Researcher: How does a binder cover exposed aromatic rings and prolines while also satisfying the glutamates and backbone groups among them? That is the problem at this site on DNA polymerase III subunit chi from Betaproteobacteria.

The target is: MTRIDFYTHVADKVPVALQLTCKAWAQGLPVWLRVPDEVMAQQLDQRLWTHPQAEFVPHCRSDHALAAETPIVIDALEMEPRSHRVLINLRSDPPLYFARFERLAEIVSQIDQDAAQARERFRFYRQRGFEVQAHNLANHRF

The starting minibinder, our first template, is: MSEEEEKEKKEKLKERLEQFLEWWKDIVKAYKETGDIKRLNEIQEFYFDYFKEKGKSLKHKEVVDEFLEKLEKIAEE

Computed backbone of the complex, before any changes:
């Protein structure tokens, strides 16, 4: 059953997503990054290419011909996931395929609208019987 | 960069490359079981080019070169 973790009070979502991705890959777990738009996709793409902790971690976009064979995939197109180990959600709605994954990480900023939308996702998962944990990152540095 | 920092960076690089070799073994196994060798060759070429490009600016080229040999040998087995 999918383990669901909310990371809340995040000042900048991109460093958190990057750290979670690198942690999962260090454990041999491929990652599906569900992002809201091209801007965030480009930021993650650039960081995975250049960041020292992500050096030599192969990644691509979800529409790439080799997406099914790539450890880290960035999806801005809402495509069907090609792997089902770790899902990192950066969009405002619950991904309908979340229950296929072993693990779901929800990243929530300090912005009131984002927090309100995240409370809707938290309720959505709990109403379906999933165990959900929350981790407050207000004092965490990235 | 101090010698200690370069040694630690080299060891972390080795760890990341070994993690990818485990992933690569699973890919090779899957495509050999289906017999889709054309696709396996395309995937291998993609990763070979990726790691060669990433390795151009590193002081630890010998680590990347050894890794690329292992990647190729795994596909041959």
């Amino acid at each position: 059953m999918t383990r669901i973790d909310f990371y809340t009070h995040v000042a900048d979502k991109v460093p958190v997503a990057l750290q979670l991705t690198c942690k999962a890959w260090a454990q041999g777990l491929p990652v599906w990054l569900r992002v809201p738009d091209e801007v965030m996709a480009q930021q993650l793409d650039q960081r995975l290419w250049t960041h020292p902790q992500a050096e030599f971690v192969p990644h691509c976009r979800s529409d790439h011909a080799l997406a099914a064979e790539t450890p880290i995939v960035i999806d801005a197109l809402e495509m069907e996931p090609r792997s089902h180990r770790v899902l990192i959600n950066l969009r405002s709605d619950p991904p309908l395929y979340f229950a296929r994954f072993e693990r779901l990480a929800e990243i929530v900023s300090q912005i009131d609208q984002d927090a309100a939308q995240a409370r809707e996702r938290f309720r959505f998962y709990r109403q379906r019987g999933f165990e959900v944990q929350a981790h407050n990152l207000a004092n965490h540095r990235f | 960069m101090s010698e200690e920092e370069e040694k630690e960076k080299k060891e972390k690089l080795k760890e990341r490359l070994e993690q990818f070799l485990e992933w690569w073994k699973d890919i090779v196994k899957a495509y050999k079981e289906t017999g889709d060798i054309k696709r396996l060759n395309e995937i291998q070429e993609f990763y070979f080019d990726y790691f060669k490009e990433k390795g151009k600016s590193l002081k630890h080229k010998e680590v990347v070169d050894e890794f690329l040999e292992k990647l190729e040998k795994i596909a041959e087995e």

Modeller: Its helices lie against the target's Trp25, Trp49, Phe56, Pro58 and Glu69. All structures and outcomes here are computed, and none is supported by experiment.

Researcher: Binder Gln19 touches target Trp25, while binder Lys54 meets target Trp49 and Phe56. What about Gln19 to Tyr with Lys54 to His?

Modeller: The modelled interaction gets far weaker. The mutant cannot be placed reliably, and neither swap can be blamed alone.

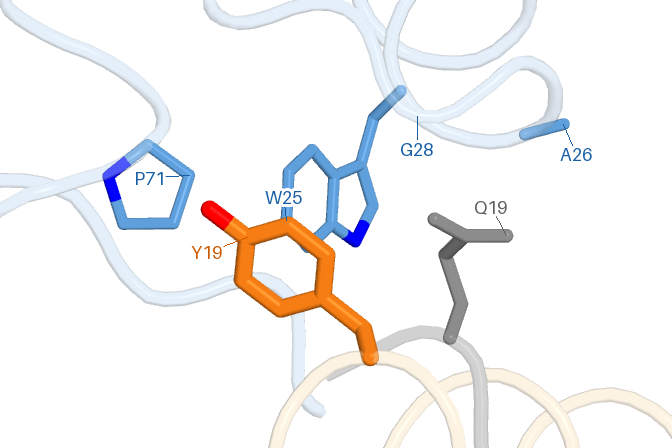
Gln19 to Tyr is overlaid on the template pose, old side chain gray and new orange, with target Trp25 and Ala26 in blue. Each close-up shows one of several predicted models, with close polar atoms joined by dashes; the discussion ignores those that don't recur across predictions.

Researcher: Binder Ile43 rests against target Glu69. What does Ile43 to Gln do?

Modeller: It greatly weakens the modelled interaction, leaving no dependable pose. Perhaps the glutamate's carbon stem needs a nonpolar neighbour here.

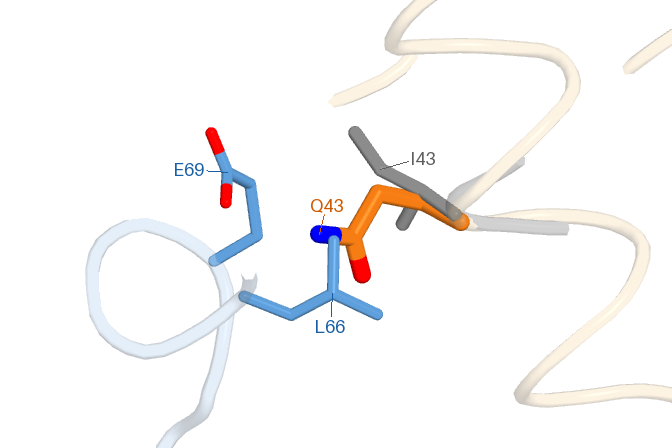
Ile43 to Gln is overlaid on the template pose near target Leu66 and Glu69.

Researcher: And Glu53 to Arg, where the binder makes no lasting contact?

Modeller: Predicted strength is about unchanged, so the template stays. The arginine only grazes target Trp49, probably too peripheral to matter.

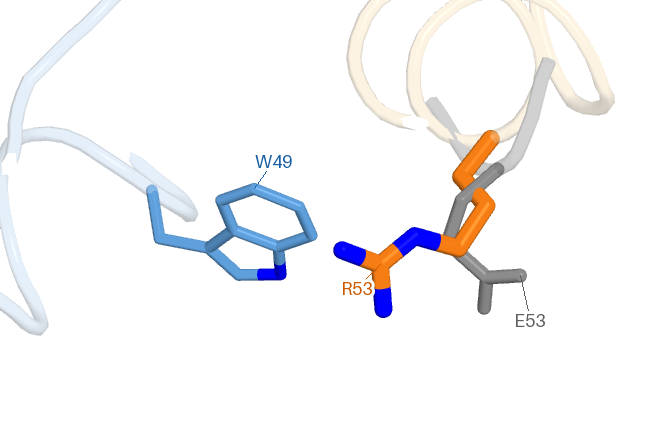
Glu53 to Arg appears beside target Trp49.

Researcher: Binder Phe46 lies against target His64 and Leu66. How does Phe46 to Tyr fare?

Modeller: The modelled interaction gets stronger, and this mutant becomes the template. The ring keeps the same partners, so the contacts don't explain the gain.

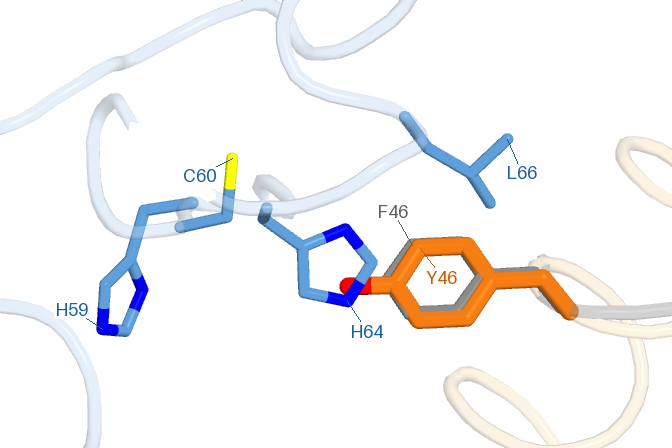
Phe46 to Tyr is shown with target His64 and Leu66.

Researcher: What about Phe51 to Tyr, where the binder's ring meets target Phe56 and Pro58?

Modeller: That weakens the modelled interaction. Tyrosine keeps both contacts and hydrogen-bonds to the Phe56 backbone, but binder Arg16 and Trp23 lose contacts. The bond may not repay the cost of taking a hydroxyl out of water.

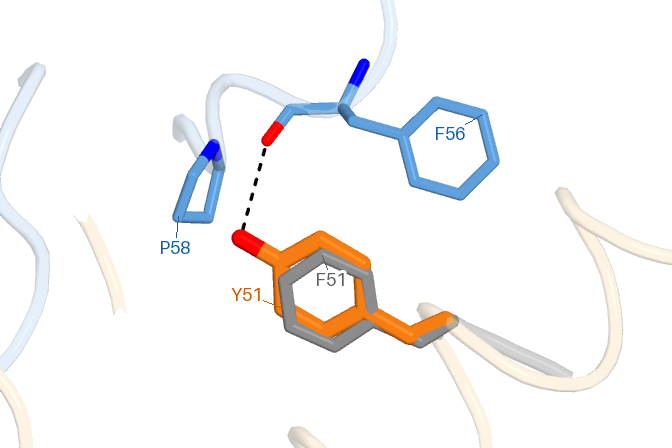
Phe51 to Tyr appears with target Phe56 and Pro58.

Researcher: And replacing that same ring through Phe51 to Met?

Modeller: Predicted binding gets weaker. Methionine reaches target Phe56 but not Pro58, suggesting that it takes a ring to span both.

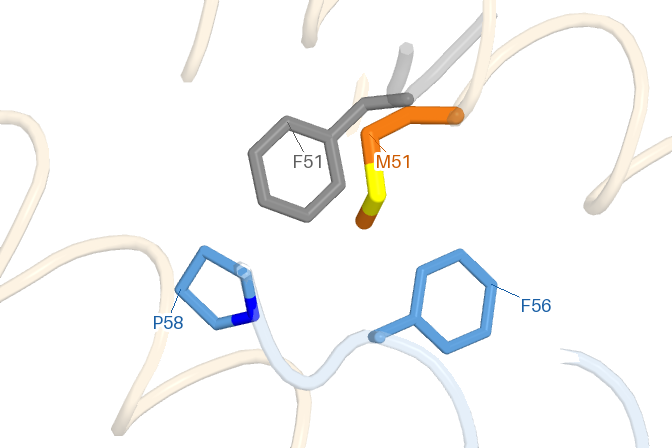
Phe51 to Met appears with target Phe56 and Pro58.

Researcher: Binder Arg16 hydrogen-bonds to the target backbone at Pro52 and Glu55. Binder Arg39 does so at Ala65 and forms a salt bridge with target Glu69. What follows from Arg16 to Glu with Arg39 to Ile?

Modeller: The modelled interaction holds roughly level, and the template stays. The binder shifts, setting its Glu16 against target Glu55 and Phe56, and its Ile39 against Glu69. New contacts with target Ala54 may offset the lost bonds.

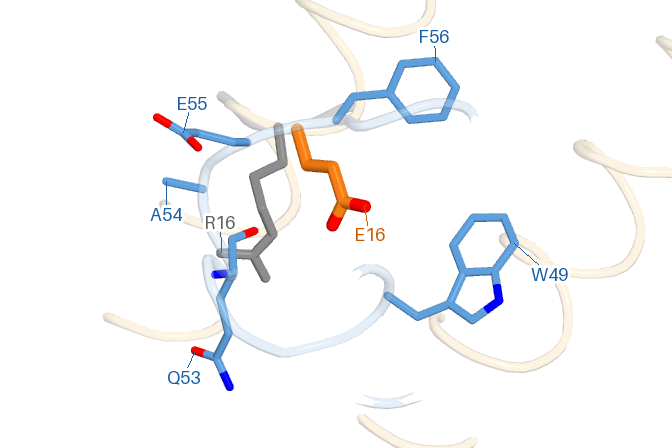
Arg16 to Glu is shown near target Glu55 and Phe56, with the template overlaid on the new pose.

Researcher: Binder Phe20 sits among target Trp25, Pro58 and Pro71. What about Phe20 to Trp?

Modeller: The modelled interaction becomes much weaker. Tryptophan retains Trp25 and Pro58 but loses Pro71, so the larger ring probably fits this space poorly.

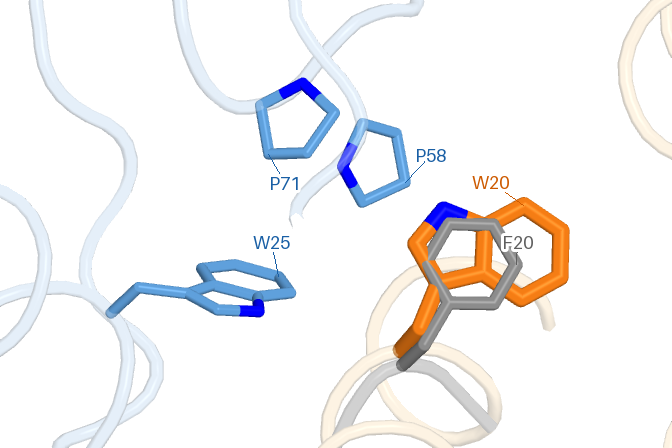
Phe20 to Trp is shown among target Trp25, Pro58 and Pro71.

Researcher: Binder Lys54 bonds to the target's Trp49 backbone and, like binder Val64, touches target Phe56. How about Lys54 to Gly with Val64 to Met?

Modeller: Together they weaken predicted binding. Methionine still meets Phe56, while glycine makes no stable contact. Losing the lysine is a plausible cause, though this mutant doesn't separate the swaps.

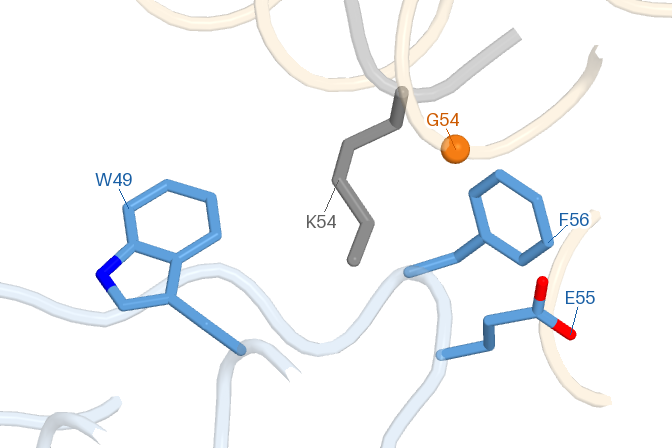
Lys54 to Gly appears with target Trp49, Glu55 and Phe56.

Researcher: Binder Tyr50 contacts target Trp49, Phe56, Val57 and Pro58, and hydrogen-bonds to the Val57 backbone. What does Tyr50 to Phe do?

Modeller: The modelled interaction gets far stronger, and the swap joins Tyr46 in the template. The ring keeps its neighbours without the hydrogen bond, while binder Gln19 gains contacts at target Trp25 and Ala26. Burying the hydroxyl in this oily patch may cost more than its bond returns.

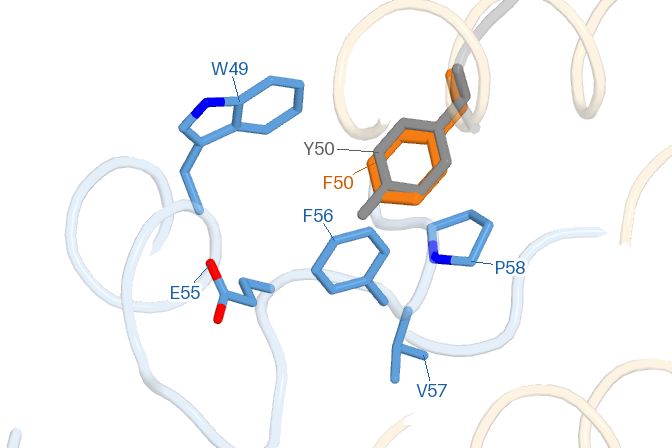
Tyr50 to Phe is shown with target Trp49, Phe56, Val57 and Pro58.

Researcher: Binder Trp23 spans target Trp25, Pro30, Glu69 and Pro71. And Trp23 to Tyr?

Modeller: Predicted binding is much weaker. Tyrosine keeps those partners and even bonds to the Glu69 backbone, though binder Tyr46 loses a bond to target Thr70. The contacts offer little explanation, but tryptophan's broader face may cover the surface better.

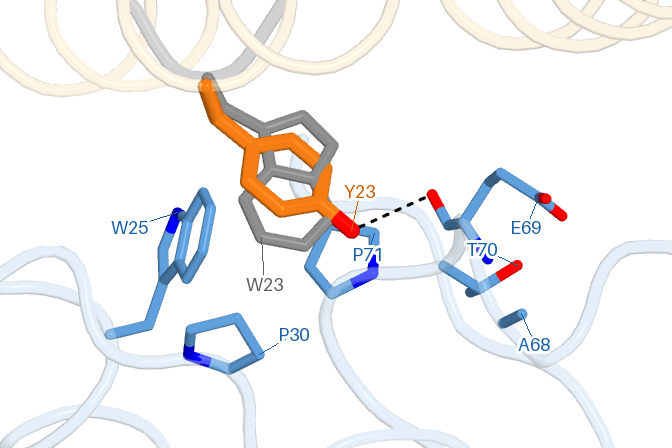
Trp23 to Tyr appears with target Trp25, Pro30, Glu69 and Pro71.

Researcher: Binder Lys54 now lies along target Trp49, Glu55 and Phe56, bonding to the Trp49 and Glu55 backbones. What about Lys54 to Arg?

Modeller: The modelled interaction weakens sharply. Arginine still touches Trp49 and Phe56 but makes neither backbone bond. The charge is the same, so the shape of lysine's compact tip probably matters.

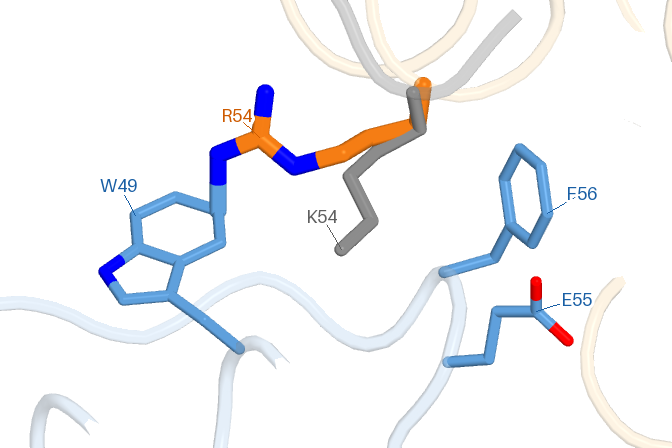
Lys54 to Arg is shown with target Trp49, Glu55 and Phe56.

Researcher: Suppose Trp23 to Tyr accompanies Phe51 to Tyr, changing the binder rings over target Trp25 and Phe56 respectively?

Modeller: The result is a far weaker modelled interaction. Both rings keep their partners and add bonds to the target backbone, Tyr23 at Glu69 and Thr70, Tyr51 at Phe56. As with each swap alone, extra hydrogen bonds apparently don't compensate.

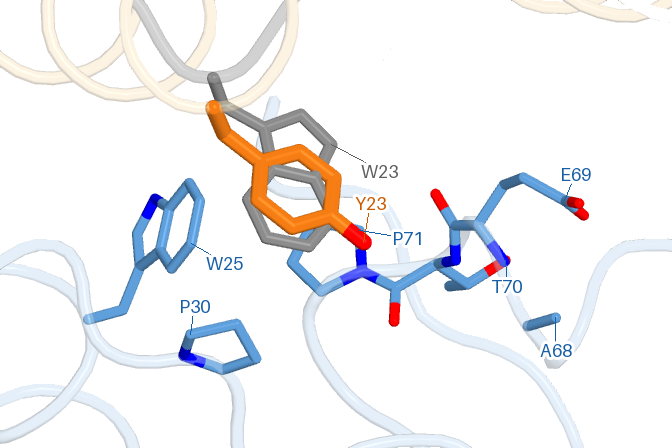
Trp23 to Tyr appears with target Trp25, Glu69 and Thr70.

Researcher: Binder Tyr31 leans on target Glu69 and hydrogen-bonds to it. What happens with Tyr31 to Lys?

Modeller: Predicted binding gets much weaker. Lysine forms a salt bridge with Glu69, but binder Phe20 loses target Pro71 and binder Trp23 loses target Pro30. The rigid tyrosine may help seat that helix.

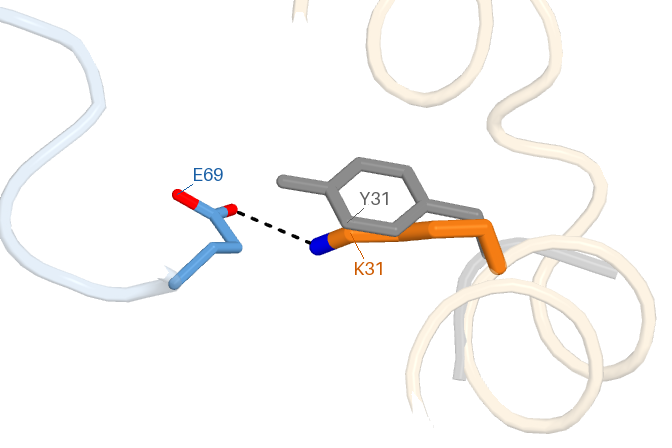
Tyr31 to Lys is shown beside target Glu69, with the template overlaid on the new pose.

Researcher: Binder Gln19 touches target Ala26 and bonds to the Trp25 backbone, while binder Tyr47 bonds to the target's Glu69 backbone. How about Gln19 to Ile with Tyr47 to Phe?

Modeller: The modelled interaction strengthens, and both swaps enter the template. Ile19 settles against target Trp25 and Ala26, Phe47 against target Pro58 and Glu69, and binder Trp23 now bonds to the Glu69 backbone. Better nonpolar packing is a likely reason, though neither swap can take sole credit.

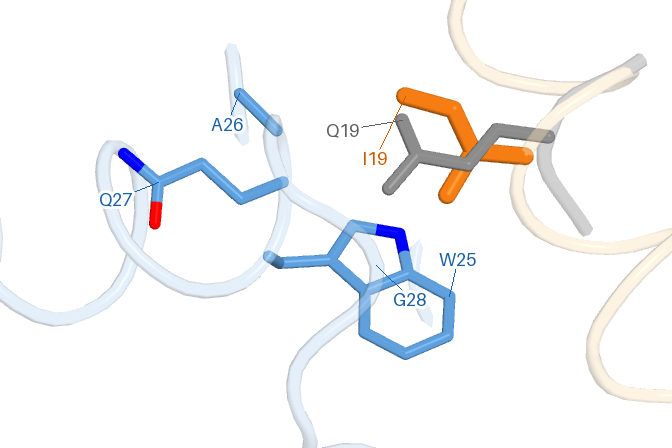
Gln19 to Ile appears with target Trp25 and Ala26.

Researcher: Binder Leu58 has no persistent target contact in this template. What does Leu58 to Ser do?

Modeller: Predicted strength barely moves, so the template keeps leucine. Serine touches target Phe56 as binder His60 lets go of it, possibly an even trade.

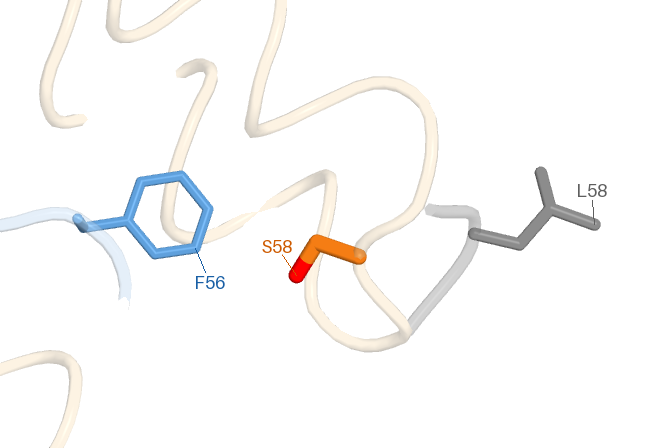
Leu58 to Ser is shown near target Phe56, with the template overlaid on the new pose.

Researcher: And His60 to Met, where the binder's histidine touches target Phe56?

Modeller: The modelled interaction gets weaker. Methionine also meets Phe56, and binder Leu58 gains contacts, so the contacts leave this decline unexplained.

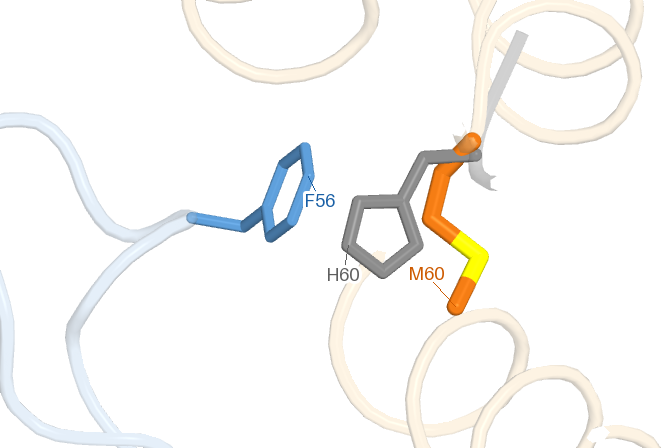
His60 to Met appears beside target Phe56.

Researcher: What about Tyr31 to Lys with Phe51 to Tyr, changing the binder's contacts with target Glu69 and with Phe56 and Pro58?

Modeller: That makes the modelled interaction far weaker. The Glu69 salt bridge and Phe56 backbone bond both form, while binder His60 loses target Phe56. Each swap is unfavorable alone in an earlier template, so both probably contribute.

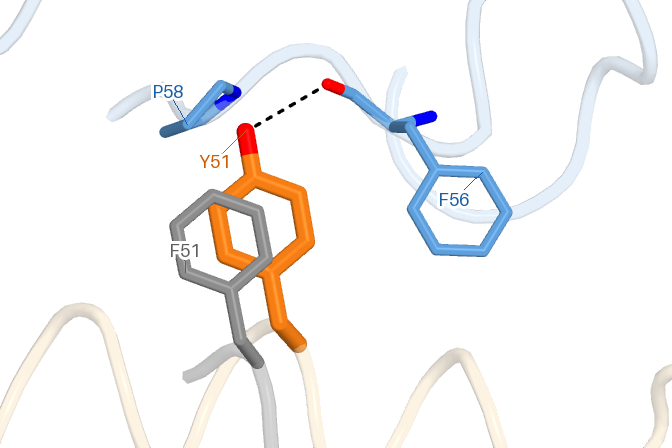
Phe51 to Tyr is shown with target Phe56 and Pro58.

Researcher: Which design comes out best overall?

Modeller: The template carrying Gln19 to Ile, Phe46 to Tyr, Tyr47 to Phe and Tyr50 to Phe. Its interface is confidently predicted, and its modelled interaction is far stronger than the starting design's.

Its sequence is: MSEEEEKEKKEKLKERLEIFLEWWKDIVKAYKETGDIKRLNEIQEYFFDFFKEKGKSLKHKEVVDEFLEKLEKIAEE

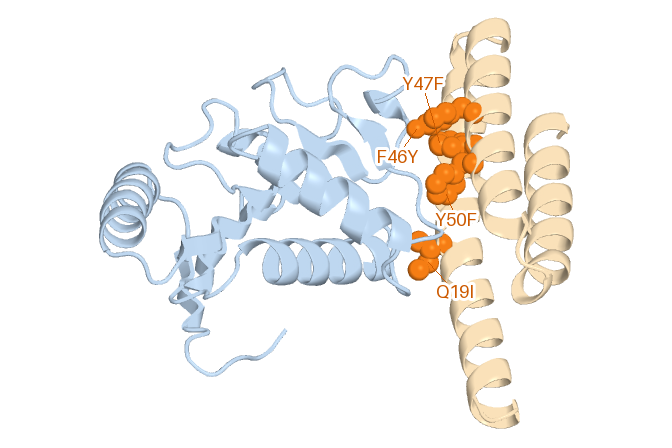
The final complex shows the target in pale blue and the binder in pale orange, with side chains changed from the start as orange spheres.

Researcher: So what does this target want from a binder?

Modeller: The predictions favor an aromatic core. Binder Phe20 and Trp23 cover target Trp25 and nearby prolines, while binder Phe50 and Phe51 cover target Phe56 and Pro58, both doing better without a hydroxyl. Binder Ile19 and Phe47 are favored as a pair, and tyrosine is preferred at binder position 46.

Around that core, they favor binder Lys54 for bonding to the target backbone, binder Tyr31 and Ile43 against target Glu69, and binder His60 beside target Phe56. Binder positions 53 and 58, and 16 and 39 together, tolerate the swaps tried. The predictions argue against resizing the core rings, putting polar glutamine at 43, substituting arginine at 54, or giving up a well-fitting side chain just to add a hydrogen bond or salt bridge.